Tuning a minibinder against a DUF1934 protein

The target is a DUF1934 domain-containing protein from Amylolactobacillus.

Target sequence: MQLVQVRVKTTITQGPETESFEFSERGQLEELDGKFILNYRESGTIPVRIETMGNKVELKRGVAPANYSKLHFAVGQRVSTEYVVDGQTMEIATQTKSIKRSQPDVQSEKIVIEYDLYTGVNLVGNYFFELIFTK

Starting binder: RRRRRRRRSFKGEEFWLYEIINIVLVRLENMDDDDDDDDYREYLASLLERLSGKFEGLPWSFRRRRRRRRQ

Co-folded model of the target and the binder:
């Protein structure tokens, strides 16, 4: 378990409109056999857990069972999951276009995930998720 | 250039609310008009109203589309 600085930028596009959200938080990193588990609090409040499993990524946000989401990213795949608000479940799915990992410097690792978010057959938005953590 | 002034410092749950609002909007906009589940539609509309009161950037299309159905 290691303390890191976490920077996240998520850009969402819906037709001609684009919004971006940026976060800078302290987090906890656990690395095991080339995989990592990262935990931080979005805006200091909402817990986020990001875990890599081979070439896949899982992102959990919120507090189960009443208010949380769980996203799975696997390149070229549509993965259905749940999005829960006030205990009520909405079906969502990710269609992952790319996952790229790099090391901007010796103390940092970067992950970029491009994906589309669906609910049912309908597109919610095109997402560009950028995560950097620095030891 | 002024229109791109800068992202705001986020306080609490702004991204979480933004994402939920978008999901709810898409679900409402694509519900079948001959669907008999008016209770679910009303639930989603009520949820959207509650959440959008907390986030000023709500797309105007919600206001336009909520007038589609009359009983």
């Amino acid at each position: 378990m290691q303390l890191v600085q976490v920077r996240v930028k998520t850009t969402i596009t819906q037709g001609p409109e684009t919004e971006s959200f940026e976060f800078s938080e302290r987090g906890q990193l656990e690395e095991l056999d080339g995989k990592f588990i990262l935990n931080y609090r979005e805006s200091g409040t909402i817990p986020v857990r990001i875990e890599t499993m081979g070439n896949k990524v899982e992102l959990k946000r919120g507090v189960a069972p009443a208010n949380y989401s769980k996203l799975h990213f696997a390149v070229g795949q549509r993965v259905s999951t749940e999005y829960v608000v006030d205990g009520q479940t909405m079906e969502i799915a990710t269609q992952t276009k790319s996952i790229k990992r790099s090391q901007p410097d010796v103390q940092s690792e970067k992950i970029v995930i491009e994906y589309d978010l669906y609910t049912g057959v309908n597109l919610v938005g095109n997402y560009f998720f950028e995560l950097i953590f620095t030891k | 250039r002024r229109r791109r002034r800068r992202r705001r410092s986020f306080k609490g749950e702004e991204f979480w609310l933004y994402e939920i609002i978008n999901i709810v909007l898409v679900r409402l906009e694509n519900m079948d008009d001959d669907d008999d589940d008016d209770d679910y539609r009303e639930y989603l509309a009520s949820l959207l109203e509650r959440l959008s009161g907390k986030f000023e950037g709500l797309p105007w299309s919600f206001r336009r589309r909520r007038r589609r159905r009359r009983q």

All structures and binding effects described here are computed, and none has been measured.

The first variant makes the binder edit S61H, and predicted affinity rises. The serine, in helix 3, has no steady contact with the target, whereas histidine reaches the target's E17. That extra reach may explain the gain, though the binder's N22 also picks up a hydrogen bond to target Q14 and its I23 loses touch with target I92. This variant becomes the current lead.

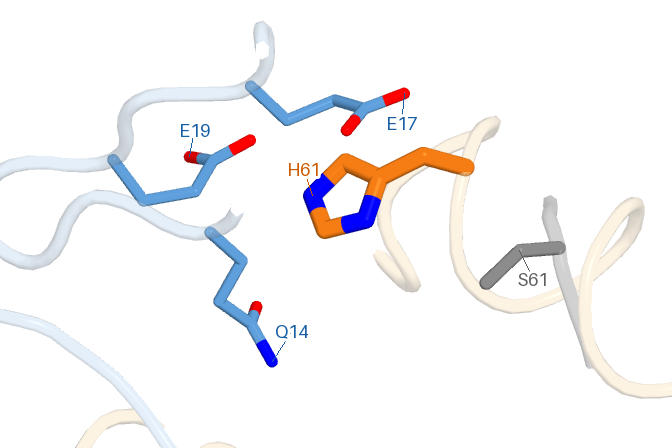
S61H near target Q14, E17 and E19, with the old binder laid onto the new pose, the old side chain in gray, the new one in orange and target residues in blue. Throughout, dashed lines are the polar contacts of just the one model drawn; a bond that most other predictions lack is treated as absent in the text.

Y43W, in helix 2, leaves predicted affinity about level. Tryptophan lies against target Q88 just as tyrosine does, so the larger ring seems to add little. The edit is not kept.

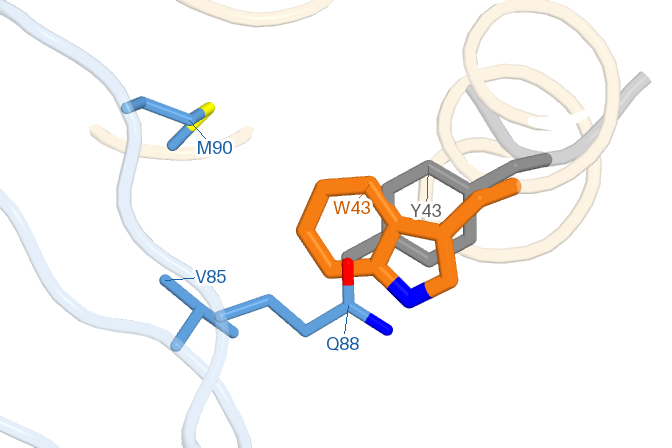
Y43W with target V85, Q88 and M90.

With S9G/I23P/R27Q, predicted affinity falls sharply, and the binder has no reliable placement on the target. In the current lead, loop residue S9 makes no steady contact, but two helix 1 residues do: I23 sits against target Y83, M90, T119 and V124, and R27 touches M90 and hydrogen bonds to T119. A proline in mid-helix is the natural suspect, since it cannot donate a backbone hydrogen bond, but the three edits cannot be separated. All are dropped.

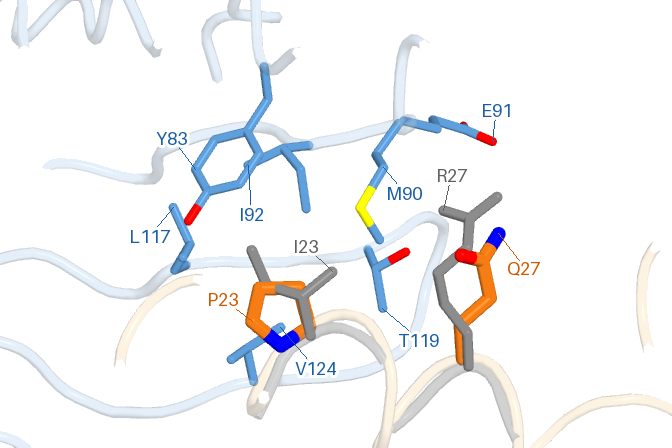
I23P and R27Q with target Y83, M90, I92, T119 and V124.

F10Y is expected to make little difference. The phenylalanine, in the loop before helix 1, has no lasting contact here, while tyrosine settles against target F21. The new ring contact brings no clear benefit, and F10 stays.

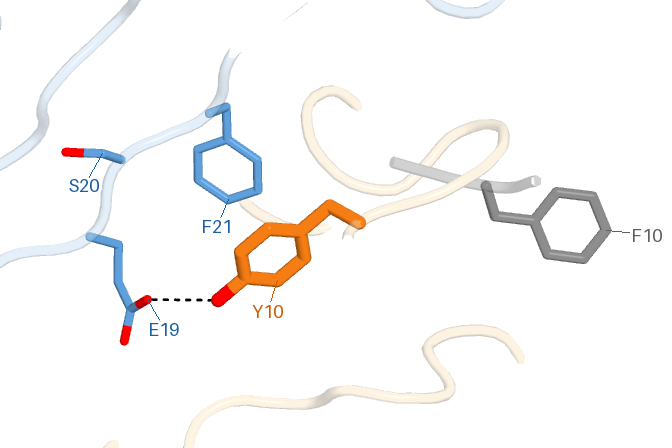
F10Y near target E19, S20 and F21, with the old binder laid onto the new pose.

Predicted affinity also holds steady with F15L/I20K/R27D, all in helix 1. Leucine keeps target T10 and F21 but gives up the phenylalanine's contacts with I12, F23, R61 and Y127. Lysine keeps target V85 and loses Y83, and aspartate retains the hydrogen bond to target T119 while losing M90. Meanwhile the binder's W16 gains a hydrogen bond to target Y83, so losses and gains may cancel. The current lead is unchanged.

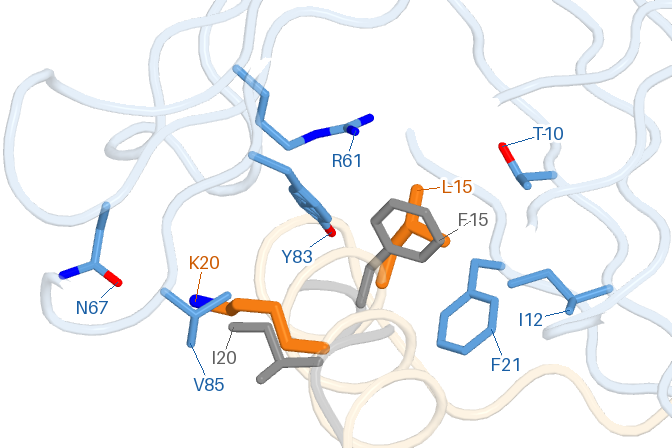
F15L and I20K with target T10, I12, F21, R61, Y83 and V85.

S9I has no clear effect on predicted affinity. Isoleucine touches target E22, which the loop serine does not steadily do, but a charged side chain is probably a poor partner for a greasy one. The serine remains.

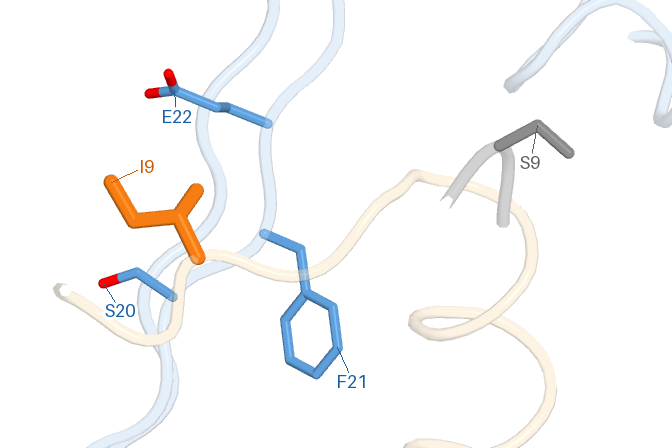
S9I near target S20, F21 and E22, with the old binder laid onto the new pose.

N22S, in helix 1, is expected to help. Serine preserves the asparagine's hydrogen bond to target Q14 and gives up its contact with V124, while the binder's Y18 now packs against Q14 as well. The shorter side chain may leave room for these neighbors to fit together better. This variant takes over as the current lead.

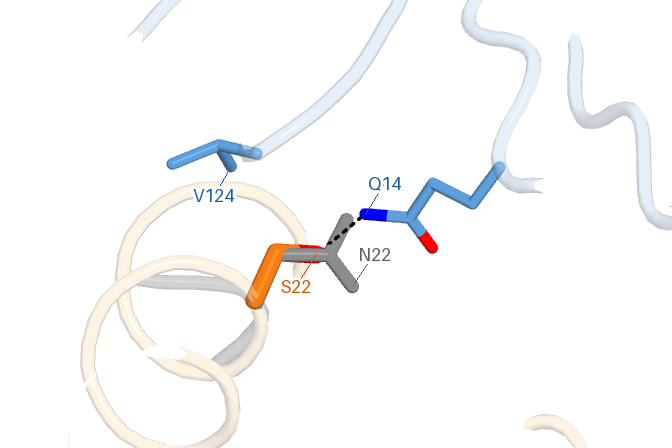
N22S with target Q14 and V124.

Tried again on this background, Y43W leaves predicted affinity much as it was. The tryptophan now covers target V85 in addition to Q88, yet the added surface earns nothing clear. Tyrosine is retained.

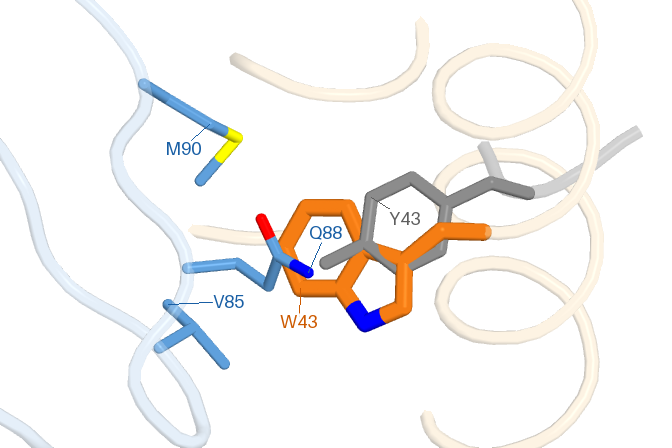
Y43W with target V85, Q88 and M90.

Predicted affinity rises with G12A/F15L/W16R, near the start of helix 1. G12 has a backbone hydrogen bond to target S43; alanine instead packs against F23 and E42, and it generally favors a helix more than glycine does. L15 again narrows the phenylalanine's contacts to target T10 and F21. R16 gives up the tryptophan's contacts with target I46, N67, Y68 and Y83 and sits close to R61, a like charge. Elsewhere, the binder's E14 meets target F21 and its P59 meets target E19.

A steadier, slightly reseated helix could be responsible, but the contacts do not readily explain the gain, and no single edit can take the credit. All three pass into the current lead.

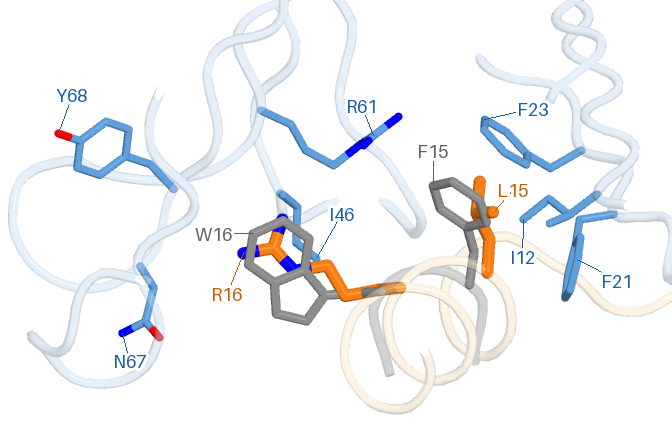
F15L and W16R with target I12, F21, F23, I46, R61, N67 and Y68.

Y18E is expected to hurt badly. This helix 1 tyrosine lies across target I12, Q14, E19 and F21 and hydrogen bonds to Q14, whereas glutamate keeps only F21. The binder's F10 also loses its hold on the target. Removing a broad ring and putting a negative charge near target E19 probably both contribute. Y18 stays.

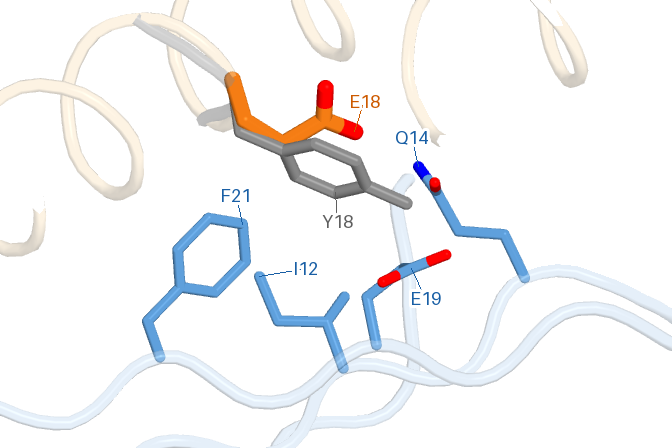
Y18E with target I12, Q14, E19 and F21.

R6M/L15R/N30P sends predicted affinity steeply down, and the model can no longer place the binder with confidence. Loop residue R6 has no steady contact to lose. L15, however, rests on target T10 and F21, a largely nonpolar patch likely to resist a charge, and N30 touches target N122 from helix 1, which proline could distort. Either or both could be the cause, and the set is discarded.

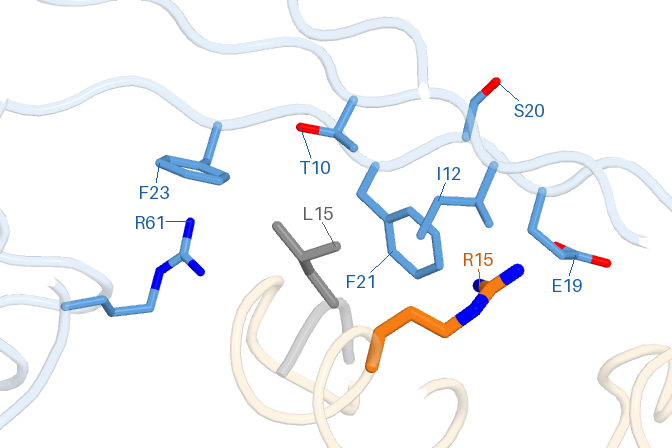
L15R near target T10, I12, F21, F23 and R61, with the variant laid onto the earlier design's pose.

A second try of F10Y barely moves predicted affinity. In the current lead, F10 already packs against target F21 and forms a backbone hydrogen bond with the backbone of E22. Tyrosine keeps this arrangement and extends the backbone pairing to target S20. Either ring appears to serve, and phenylalanine is kept.

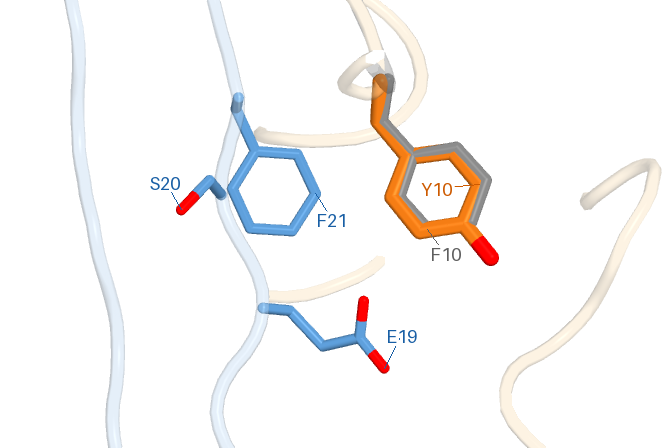
F10Y with target E19, S20 and F21.

Repeating S9I is expected neither to help nor to hurt. The serine only grazes target E22, and this time isoleucine finds no steady partner. The position seems peripheral, and the edit is left out.

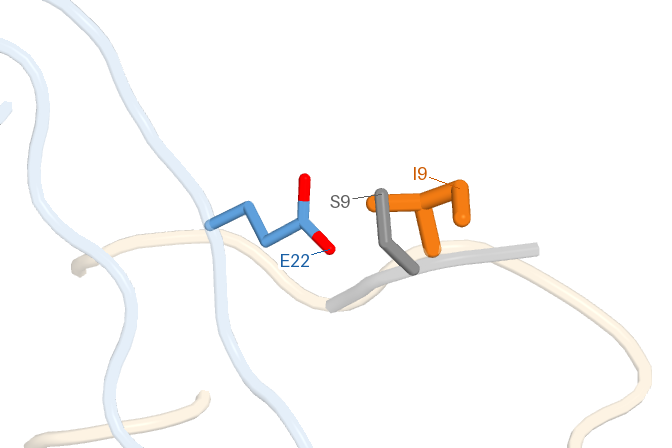
S9I with target E22.

Predicted affinity falls with Y18F/R27F/F55M. Phenylalanine at 18 covers the same target residues as tyrosine but cannot hydrogen bond to Q14. Likewise, phenylalanine at 27 stays against target M90 and T119 but loses the hydrogen bond to T119. Loop position 55 has no steady contact before or after. The missing polar bonds are a plausible cause, though neither loss is tested alone, and the current lead stands.

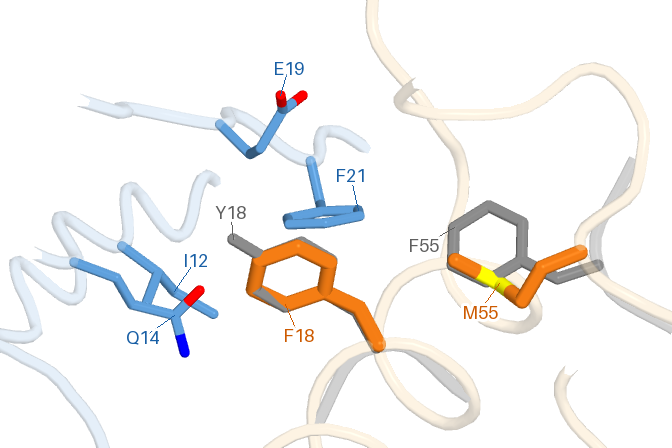
Y18F and F55M, with target I12, Q14, E19 and F21.

E14K/Y40D/R50K is also expected to hurt. Lysine at 14 still touches target F21, and lysine at 50, in helix 2, preserves the salt bridge to target D86. Aspartate at 40 loses only the tyrosine's faint contact with target T89 and M90. The clearer losses are indirect: the binder's F10 lets go of target F21 and E22, and its A12 leaves F23. That suggests a shift around the start of helix 1, without revealing which edit drives it. None is carried forward.

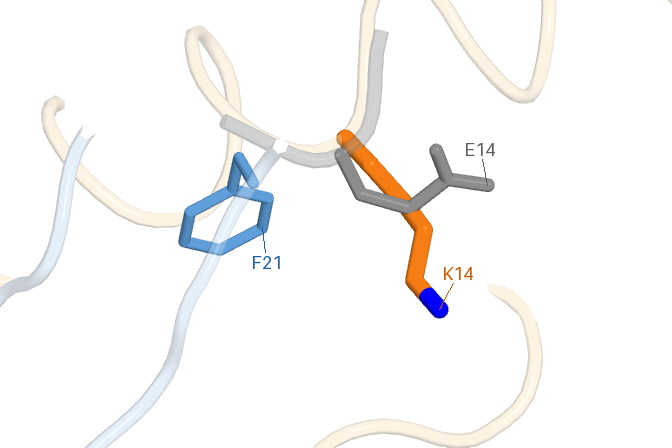
E14K with target F21.

With D34T, predicted affinity is essentially unchanged. Neither side chain at this loop position makes steady contact with the target, which fits the outcome. D34 remains.

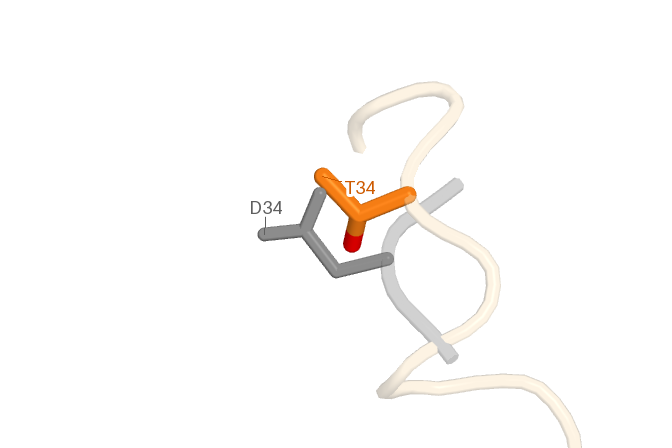
D34T, with no target residue close enough to be drawn.

V26T, in helix 1, is predicted to be roughly neutral. Threonine has nearly the shape of valine and touches the same target residues, T119, N122 and V124, although the binder's I23 slips off T119. This partly polar patch seems to tolerate a hydroxyl without rewarding it, so valine stays.

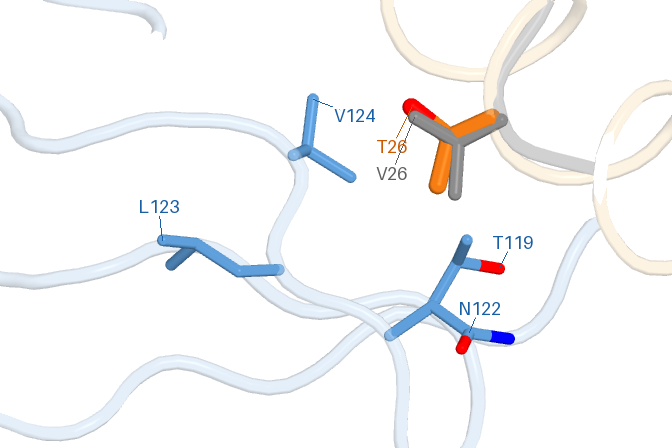
V26T with target T119, N122, L123 and V124.

E19D/L47E/H61I brings a large fall in predicted affinity. The binder's E19, in helix 1, forms a salt bridge with target R61 and hydrogen bonds to Y83 and Y127. The shorter aspartate keeps the bond to Y127 but loses the bridge and the bond to Y83. Glutamate at 47, in helix 2, abandons the leucine's nonpolar contact with target V85, and isoleucine at 61 no longer reaches target E17. Each edit removes something, so the blame cannot be assigned to one, and all are rejected.

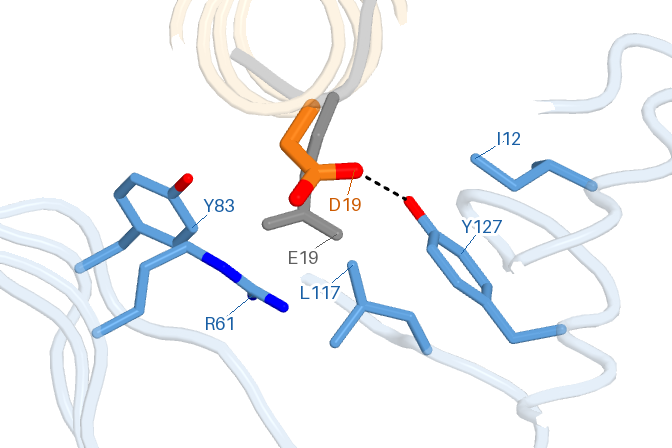
E19D with target I12, R61, Y83, L117 and Y127.

The best design overall is therefore the current lead, carrying G12A/F15L/W16R/N22S/S61H. Its predicted affinity is far above that of the starting binder, and its interface is modelled with confidence.

Final binder: RRRRRRRRSFKAEELRLYEIISIVLVRLENMDDDDDDDDYREYLASLLERLSGKFEGLPWHFRRRRRRRRQ

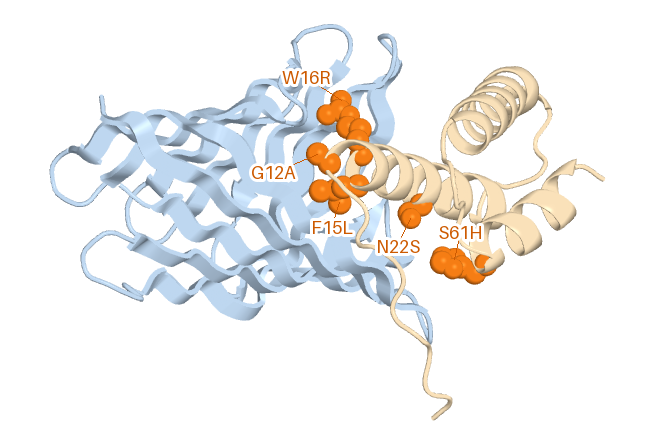
The whole final complex, with the target in pale blue, the binder in pale orange and side chains that differ from the start as orange spheres.

The predictions favor a binder that lays helix 1 across the target's strands, mixing nonpolar packing with well-placed polar groups. The clearest single-edit evidence supports tyrosine at binder position 18, covering target I12 and F21, and a small serine at 22, with both hydrogen bonding to Q14. Histidine at 61 is favored for reaching target E17.

Evidence from combined edits and modelled contacts supports a full-length glutamate at binder position 19 for target R61, Y83 and Y127, and a hydrogen bonding side chain at 27 for target T119. It also points to nonpolar residues at 15 against target F21, at 23 against M90 and V124, and at 47 against V85. A12, L15 and R16 are favored as a set. An aromatic ring at 10 and a positive charge at 50, opposite target D86, complete the modelled edges.

The predictions argue against an acid at 18 and, less directly, against proline within helix 1, arginine at 15 and a shortened side chain at 19. The substitutions tried alone at 9, 10, 26, 34 and 43 are expected to change little, even where they add a contact.